Mutating a minibinder against human dynein axonemal light chain 1

The target is human dynein axonemal light chain 1: AKATTIKEALARWEEKTGQRPSEAKEIKLYAQIPPIEKMDASLSMLANCEKLSLSTNCIEKIANLNGLKNLRILSLGRNNIKNLNGLEAVGDTLEELWISYNFIEKLKGIHIMKKLKILYMSNNLVKDWAEFVKLAELPCLEDLVFVGNPLEEKHSAENNWIEEATKRVPKLKKLDGTPVIKGDEEEDN

The starting minibinder is: MFARVRAFLRYDLEIAEEARRRGLSFEEARARLYGPPQPTDPEFLADIPQTPEEIEEMRRYLEEE

Structure prediction before any mutation:
Amino acid sequence: AKATTIKEALARWEEKTGQRPSEAKEIKLYAQIPPIEKMDASLSMLANCEKLSLSTNCIEKIANLNGLKNLRILSLGRNNIKNLNGLEAVGDTLEELWISYNFIEKLKGIHIMKKLKILYMSNNLVKDWAEFVKLAELPCLEDLVFVGNPLEEKHSAENNWIEEATKRVPKLKKLDGTPVIKGDEEEDN
Amino acid sequence: MFARVRAFLRYDLEIAEEARRRGLSFEEARARLYGPPQPTDPEFLADIPQTPEEIEEMRRYLEEE
């Protein structure tokens, strides 16, 4: 079974929606049958796209985002992605990254995301606090979903996940779906 | 690997079929089959096949091995 290409997925999407990919603000290419394996150069035509979904495919590498100058929301959940290389192309605009159920172990490069407010990365492979603390480098991060990573599972079993995570990334307003209650707000203002 | 994505598709298909059989929303069907979900990407419910044609296409794909 040969993988669906981005070009083929866009053609099907255009036929179903009646919208031209180059003019669309929201493009959903999730769960292609057969799955997409590569983020190829056809993505470069999506200049007006503000939300792109490629969830539930078999993508291994983030690539070819340089043409998406308006991208605010990128959905890559349920793929085979191992690292964040390739996101630099949208680091100045991306506000939400949904990348749960991948194989990410390291957060190298995350600091380039100048506007990222929402990061959903449940069920990845992050196991070290040294990686987790890199999230503090994100200037705008407020909402994090991290449940299902080895680091979270270990500390949830020790009943200290929320405390230890919020200590290290104190700007978080929401963690794993739950508002973060900050003791500092109960102290002298 | 195709086995992993096929598992996700099968999970989604079971939700779509339950929703259709029972006249439920996808959220209700998922809760009925699997209990309350852990927090994750909000879009996964939207990835579920919406029409009978989409459901049958996914079923056929999963049956091909």

All structures and binding changes described here are computational predictions, not experimental observations.

1. The first round makes Val5Tyr/Phe44Trp/Glu57Ala in the binder. Val5, on helix 1, sits against target Pro35, Thr56, Asn57 and Cys58; Phe44, on helix 3, covers target Gly77, Arg78, Ser100 and Tyr101; Glu57, on helix 4, touches target Ile33. Binding is expected to stay level with the starting design, which remains the running best. The pose shifts, Tyr5 hydrogen-bonds to the target's Gln32 backbone, Trp44 moves to target Trp98 and Tyr120, and Ala57 keeps little contact. Gains and losses may cancel.

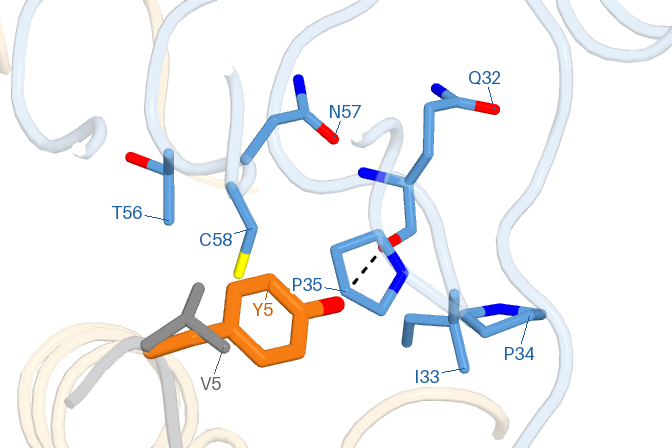
Val5Tyr near target Gln32, Pro35 and Cys58, with the old side chain gray, the new one orange and target residues blue. These views use one predicted model apiece and draw its polar contacts as dashes; the text counts only contacts that most of the models share.

2. Next comes Arg4Thr/Asp12Tyr/Pro39Asn. Arg4 hydrogen-bonds to target Asn80 and the backbone of Asn79 and Tyr101, Asp12 forms a salt bridge with target Arg78, and loop residue Pro39 rests on target Val145 and Asp176. The modelled complex suggests much looser binding. Thr4 and Tyr12 hold no lasting contact and the pose shifts, although Asn39 bonds to target Tyr101 and Asn123. Losing helix 1's polar anchors is a likely cause.

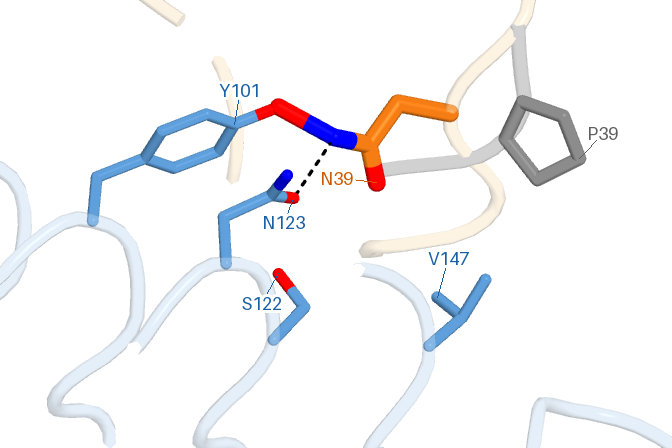
Pro39Asn near target Tyr101 and Asn123, with the old binder superimposed on the new pose.

3. In Leu9Met/Thr40Ser/Asp47Arg, the original Leu9 grazes target Ala31 and Thr56, Thr40 hydrogen-bonds to target Ser122, and Asp47 lies against target Tyr30 while bonding to Ser55 and Thr56. Modelled in complex, the variant seems to bind about as well as the running best. Met9 settles on target Ala31 and Ser40 on target Tyr120, while Arg47 gives up the hydrogen bonds and approaches the target's likewise positive Arg78. New packing may offset the poorer polar fit.

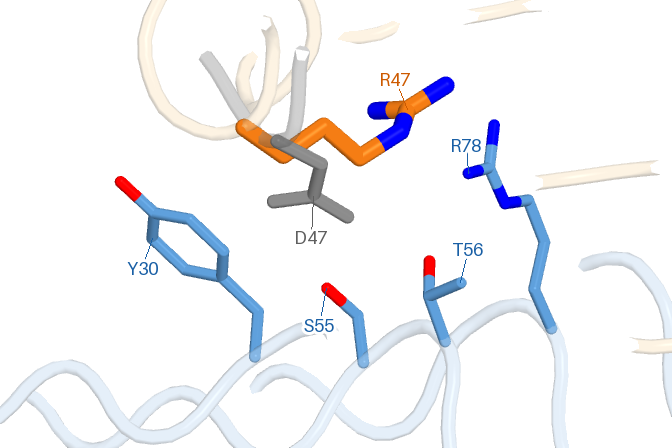
Asp47Arg beside target Tyr30, Ser55, Thr56 and Arg78.

4. Thr40Ser alone removes a methyl group from the loop residue bonded to target Ser122. Binding is expected to stay level. Ser40 loses that bond, and binder Asp41 loses its bonds to target Ser100, but contacts gained elsewhere may compensate.

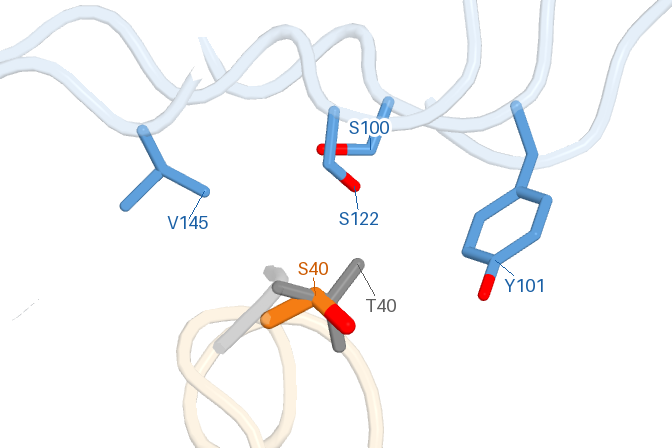
Thr40Ser beside target Ser100, Tyr101 and Ser122.

5. Phe2Trp enlarges a ring near the binder's N-terminus that touches target Pro35 and Cys58. The model suggests tighter binding, and this becomes the running best. Trp2 keeps those partners, spreads over target Ala1, Lys2, Ala3 and Pro34, and hydrogen-bonds to target Glu37. The indole's broader face and its NH donor plausibly explain the gain.

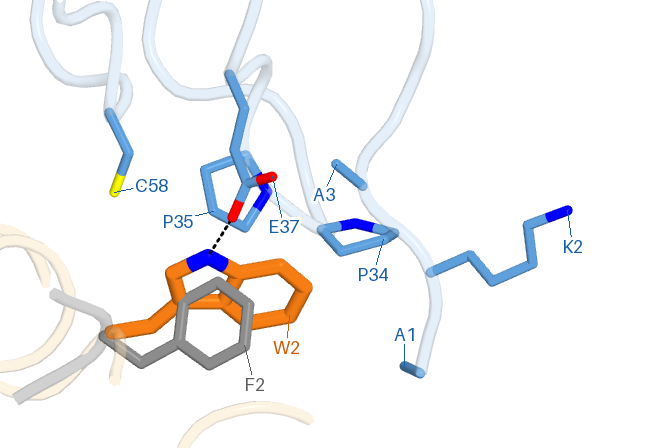
Phe2Trp among target Ala1, Pro35, Glu37 and Cys58.

6. Thr40Ser returns, now alongside Trp2, again altering the partner of target Ser122. The modelled variant seems no different as a binder. Ser40 only brushes the target, which suggests that this hydrogen bond is dispensable.

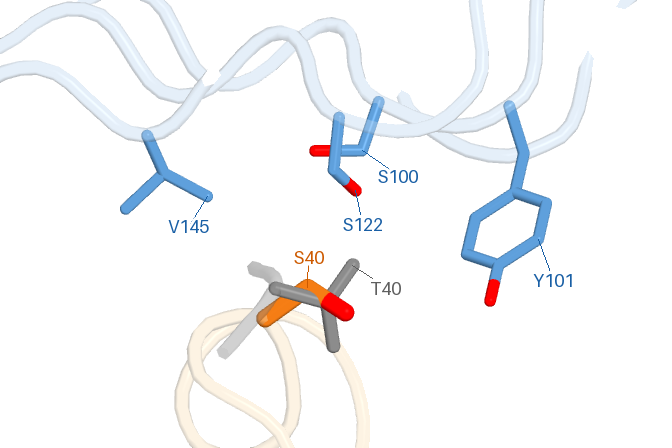
Thr40Ser with target Ser100, Ser122 and Val145.

7. Glu43Asp shortens a helix 3 side chain that hydrogen-bonds to target Ser53 and Ser75 and lies along Trp98. Binding is expected to decrease slightly. Asp43 has the same charge but no stable contact, so reach is probably what it lacks.

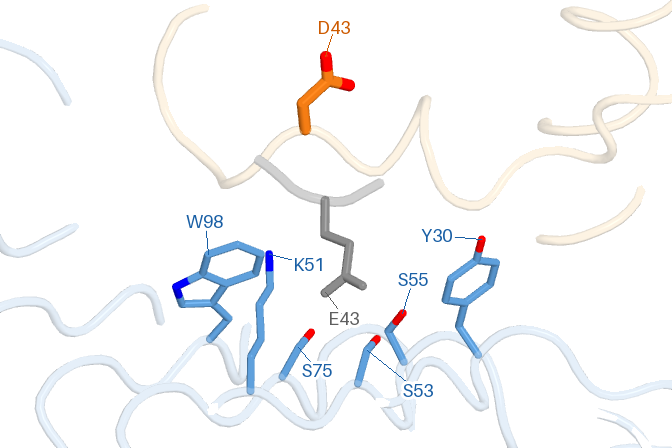
Glu43Asp near target Ser53, Ser75 and Trp98.

8. Pro42Met replaces a helix 3 ring resting on target Trp98 and Tyr120. The modelled complex suggests essentially unchanged binding. Met42 finds no steady partner, so either the proline's contact contributes little or small adjustments by its neighbours cover the loss.

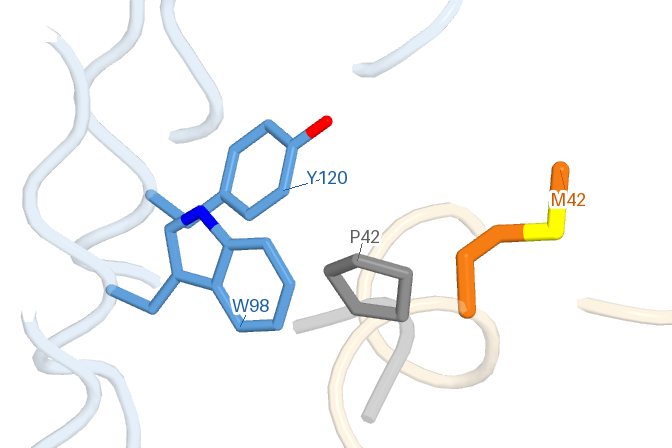
Pro42Met beside target Trp98 and Tyr120.

9. Arg4Glu/Val5Trp/Phe8Gln changes the face of helix 1. Arg4 bonds to target Asn79, Asn80 and Tyr101, Val5 occupies the patch around target Pro35 and Cys58, and Phe8 leans on target Arg78 and Tyr101. In the model, this is seemingly a weaker binder. Trp5 gains contacts, but Glu4 loses the hydrogen bonds and Gln8 loses target Tyr101, and those losses probably dominate.

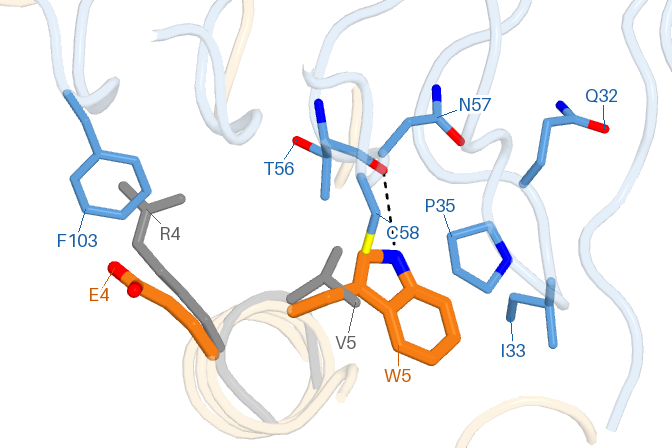
Val5Trp and Arg4Glu with target Pro35, Thr56, Cys58 and Phe103.

10. Thr40Ser/Asp47Arg/Tyr61Phe alters the hydrogen-bond partners of target Ser122 and Ser55, plus a helix 4 tyrosine lying on target Ile33 and Pro34. Binding is expected to match the running best. Ser40 meets target Tyr120 and Val145, Phe61 adds target Pro35, and Arg47 again sits near target Arg78. Extra packing may balance charge repulsion.

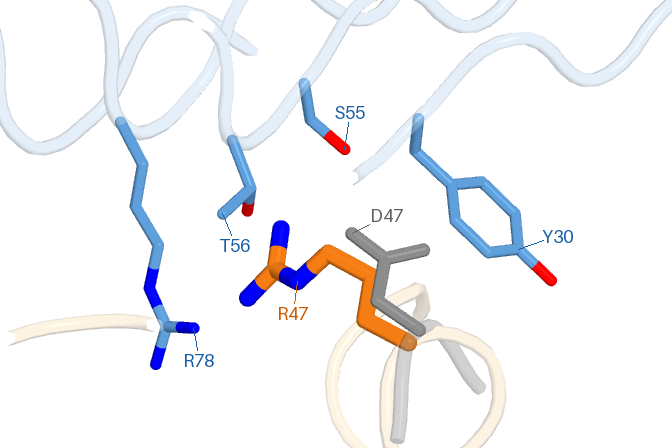
Asp47Arg with target Tyr30, Ser55 and Arg78.

11. Val5Tyr/Glu43Trp/Tyr61Met replaces the valine by target Cys58, the glutamate bonded to target Ser53 and Ser75, and the tyrosine on target Ile33 and Pro34. The model suggests looser binding. The pose shifts; Tyr5 and Met61 retain the old partners, but Trp43 merely grazes target Arg78. Losing the glutamate's bonds probably contributes, in keeping with round 7.

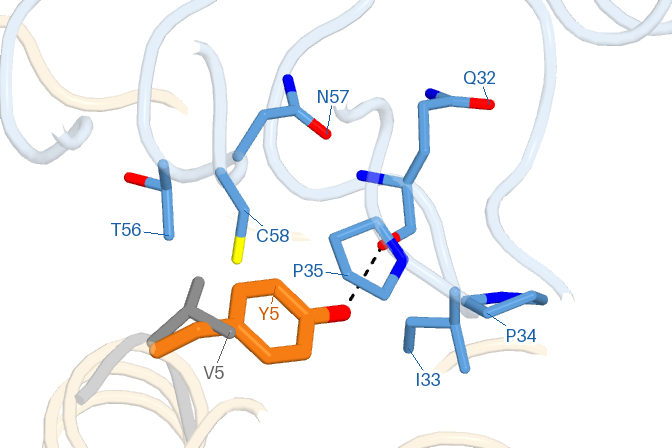
Val5Tyr near target Gln32, Pro35, Thr56 and Cys58.

12. Trp2Arg/Thr40Ser/Phe44Leu changes the indole by target Glu37, the threonine bonded to target Ser122, and the ring over target Arg78 and Tyr101. The modelled variant seems to bind about equally well. Arg2 forms a salt bridge with target Glu37 and bonds to the Ala1 backbone, Ser40 keeps its bond, and Leu44 still meets target Arg78 and Tyr101. Charge pairing may stand in for lost aromatic surface.

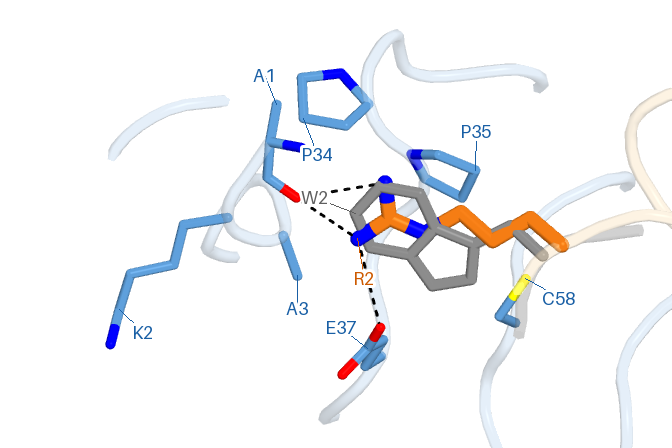
Trp2Arg among target Ala1, Pro35 and Glu37.

13. Val5Phe/Pro39Tyr/Phe44Leu swaps side chains that rest near target Cys58, Val145 and Tyr101, respectively. Binding is expected to stay level. Phe5 keeps the valine's partners, Tyr39 adds target Val147 and Gly177, and Leu44 gives up target Gly77 and Ser100. These sites seem to accept hydrophobic groups of different sizes, though opposing effects could be hidden.

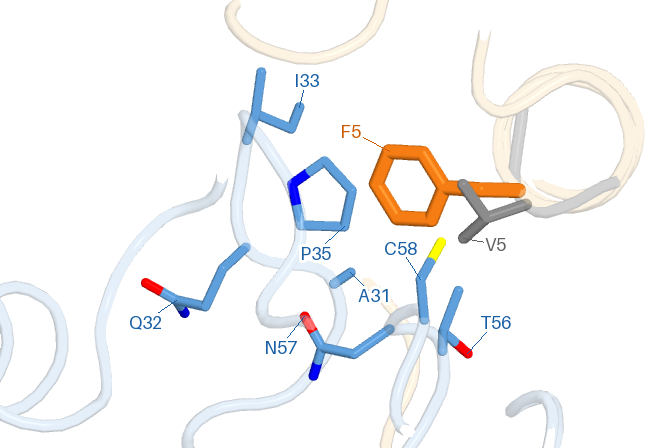
Val5Phe beside target Pro35, Thr56, Asn57 and Cys58.

14. In Trp2Phe/Leu9Met/Tyr61Phe, the outgoing Trp2 covers the target's N-terminus and bonds to its Glu37, Leu9 touches target Thr56, and Tyr61 lies on target Ile33 and Pro34. The model suggests slightly tighter binding, and all three mutations are carried forward. Phe2 loses the hydrogen bond, while Met9 reaches target Ala31 and Phe61 adds target Pro35. Since round 5 favored tryptophan, the gain probably comes from the other two positions.

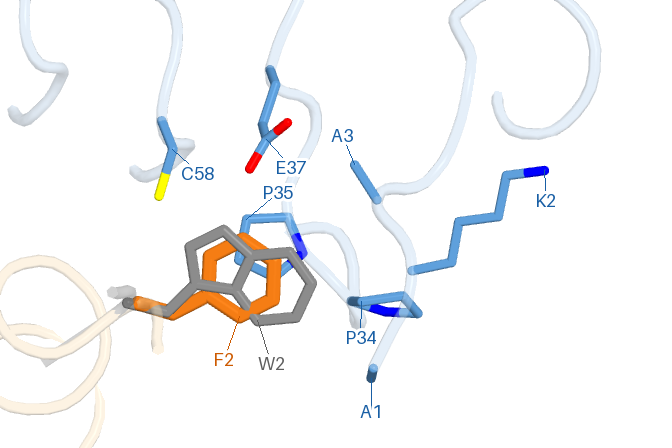
Trp2Phe among target Ala3, Pro35, Glu37 and Cys58.

15. Met9Leu reverts only the residue touching target Ala31. Modelled in complex, the variant is seemingly a weaker binder. Leu9 returns to target Thr56, and binder Glu43 and Asp47 lose their bonds to target Ser55. This isolates a benefit from methionine, perhaps because its flexible, unbranched chain fits this surface better.

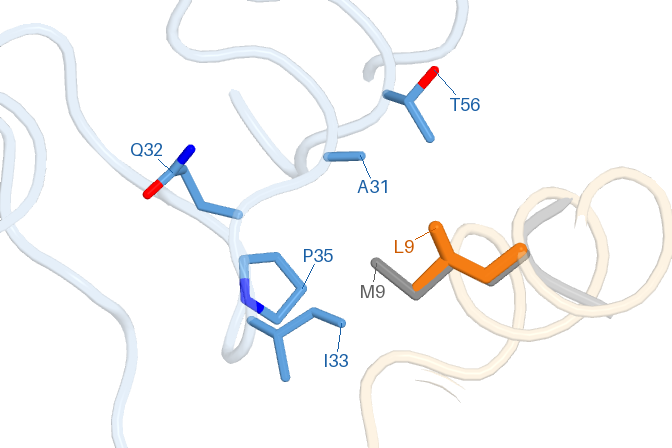
Met9Leu near target Ala31, Ile33 and Thr56.

16. Gln38Pro/Thr40Ser/Asp47Gln follows. Gln38 touches target Val147, Thr40 bonds to target Ser122, and Asp47 meets target Tyr30, bonds to Ser55 and Thr56 and pairs with Arg78. Binding is expected to increase, giving a new running best. Ser40 and Gln47 keep the hydrogen bonds, the salt bridge goes, Pro38 makes little contact, and binder Met9 gains target Ile33 and Thr56. Proline may stiffen the loop, but the contacts do not single out any mutation.

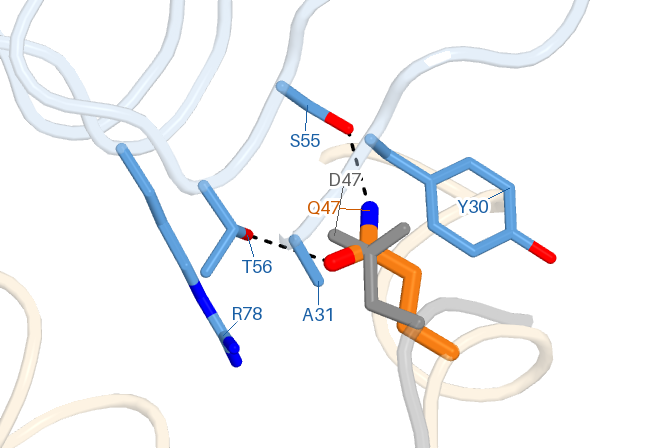
Asp47Gln beside target Tyr30, Ser55, Thr56 and Arg78.

17. Val5Gln puts an amide on the patch formed by target Pro35, Thr56, Asn57 and Cys58. The model suggests slightly looser binding. Gln5 bonds to target Asn80 and the backbone of Asn57 and Arg78, but leaves Pro35 and Thr56. The new bonds may not repay the lost packing and the cost of stripping water from an amide.

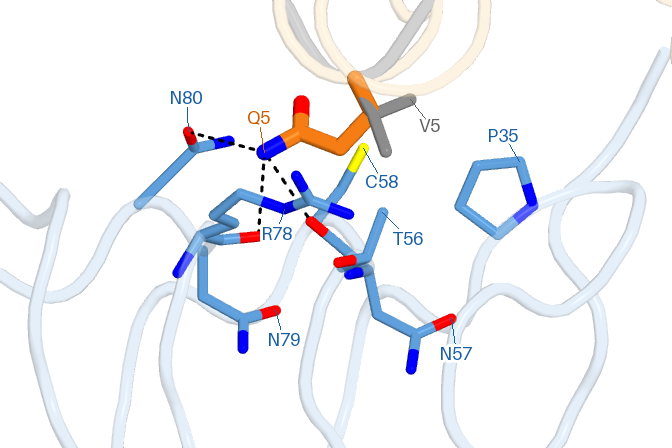
Val5Gln among target Pro35, Asn57, Arg78 and Asn80.

18. In Met1Arg/Tyr11Glu/Asp41Met, Met1 and Tyr11 only skim target Glu37 and Arg78, respectively, whereas Asp41 lies against target Trp98 and bonds to Ser100. The modelled variant appears to bind more weakly. Arg1 gains a salt bridge to target Glu37, but Glu11 and Met41 are largely disengaged, and binder Met9 loses some packing. Losing Asp41's contacts may contribute, though the mutations are not separated.

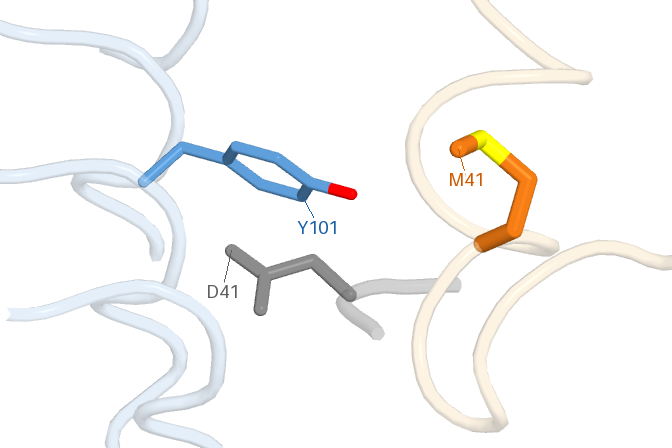
Asp41Met near target Tyr101, with the old binder superimposed on the new pose.

19. Phe8Trp enlarges the ring against target Arg78 and Tyr101. Binding is expected to stay level, and the running best is retained. Trp8 has the same partners, suggesting that phenylalanine already covers the useful surface.

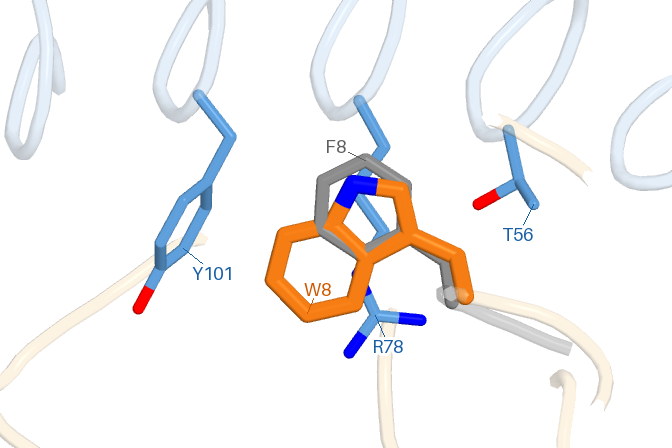
Phe8Trp beside target Thr56, Arg78 and Tyr101.

The overall best, from round 16, carries Leu9Met/Gln38Pro/Thr40Ser/Asp47Gln/Tyr61Phe and is predicted to bind far better than the starting design, with a confidently modelled interface. Its sequence is: MFARVRAFMRYDLEIAEEARRRGLSFEEARARLYGPPPPSDPEFLAQIPQTPEEIEEMRRFLEEE

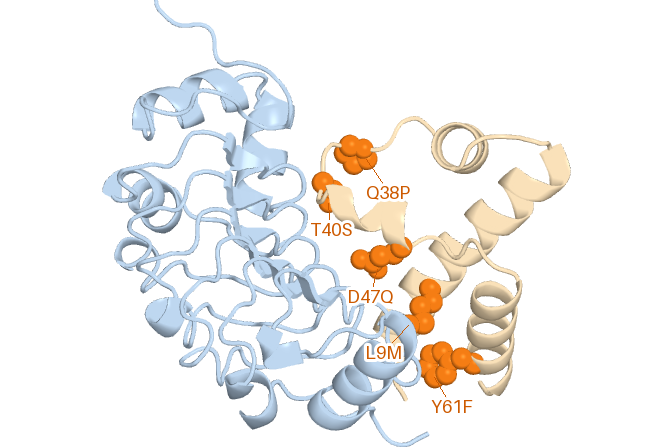
The final complex, with the target pale blue, the binder pale orange and side chains that differ from the start as orange spheres.

The predictions favor hydrophobic cover around the target's Ala31, Ile33, Pro34, Pro35 and Cys58. On the binder, that means methionine at 9, valine at 5, and Met58 and Phe61 on helix 4. Position 2 suits an aromatic ring, with tryptophan ahead in the isolated comparison, although arginine is tolerated in combination. Over target Arg78 and Tyr101, the models favor an aromatic residue at binder position 8 and a hydrophobic one at 44.

The favored polar contacts come from binder Arg4, Asp12, Asp41 and Glu43, with Gln47 bonding to target Ser55 and Thr56; binder positions 40 and 42 are more forgiving. The predictions argue against shortening Glu43, putting glutamine at 5 or returning to leucine at 9. They also disfavor replacing Arg4, Asp12 or Asp41, though that evidence comes only from combined mutations.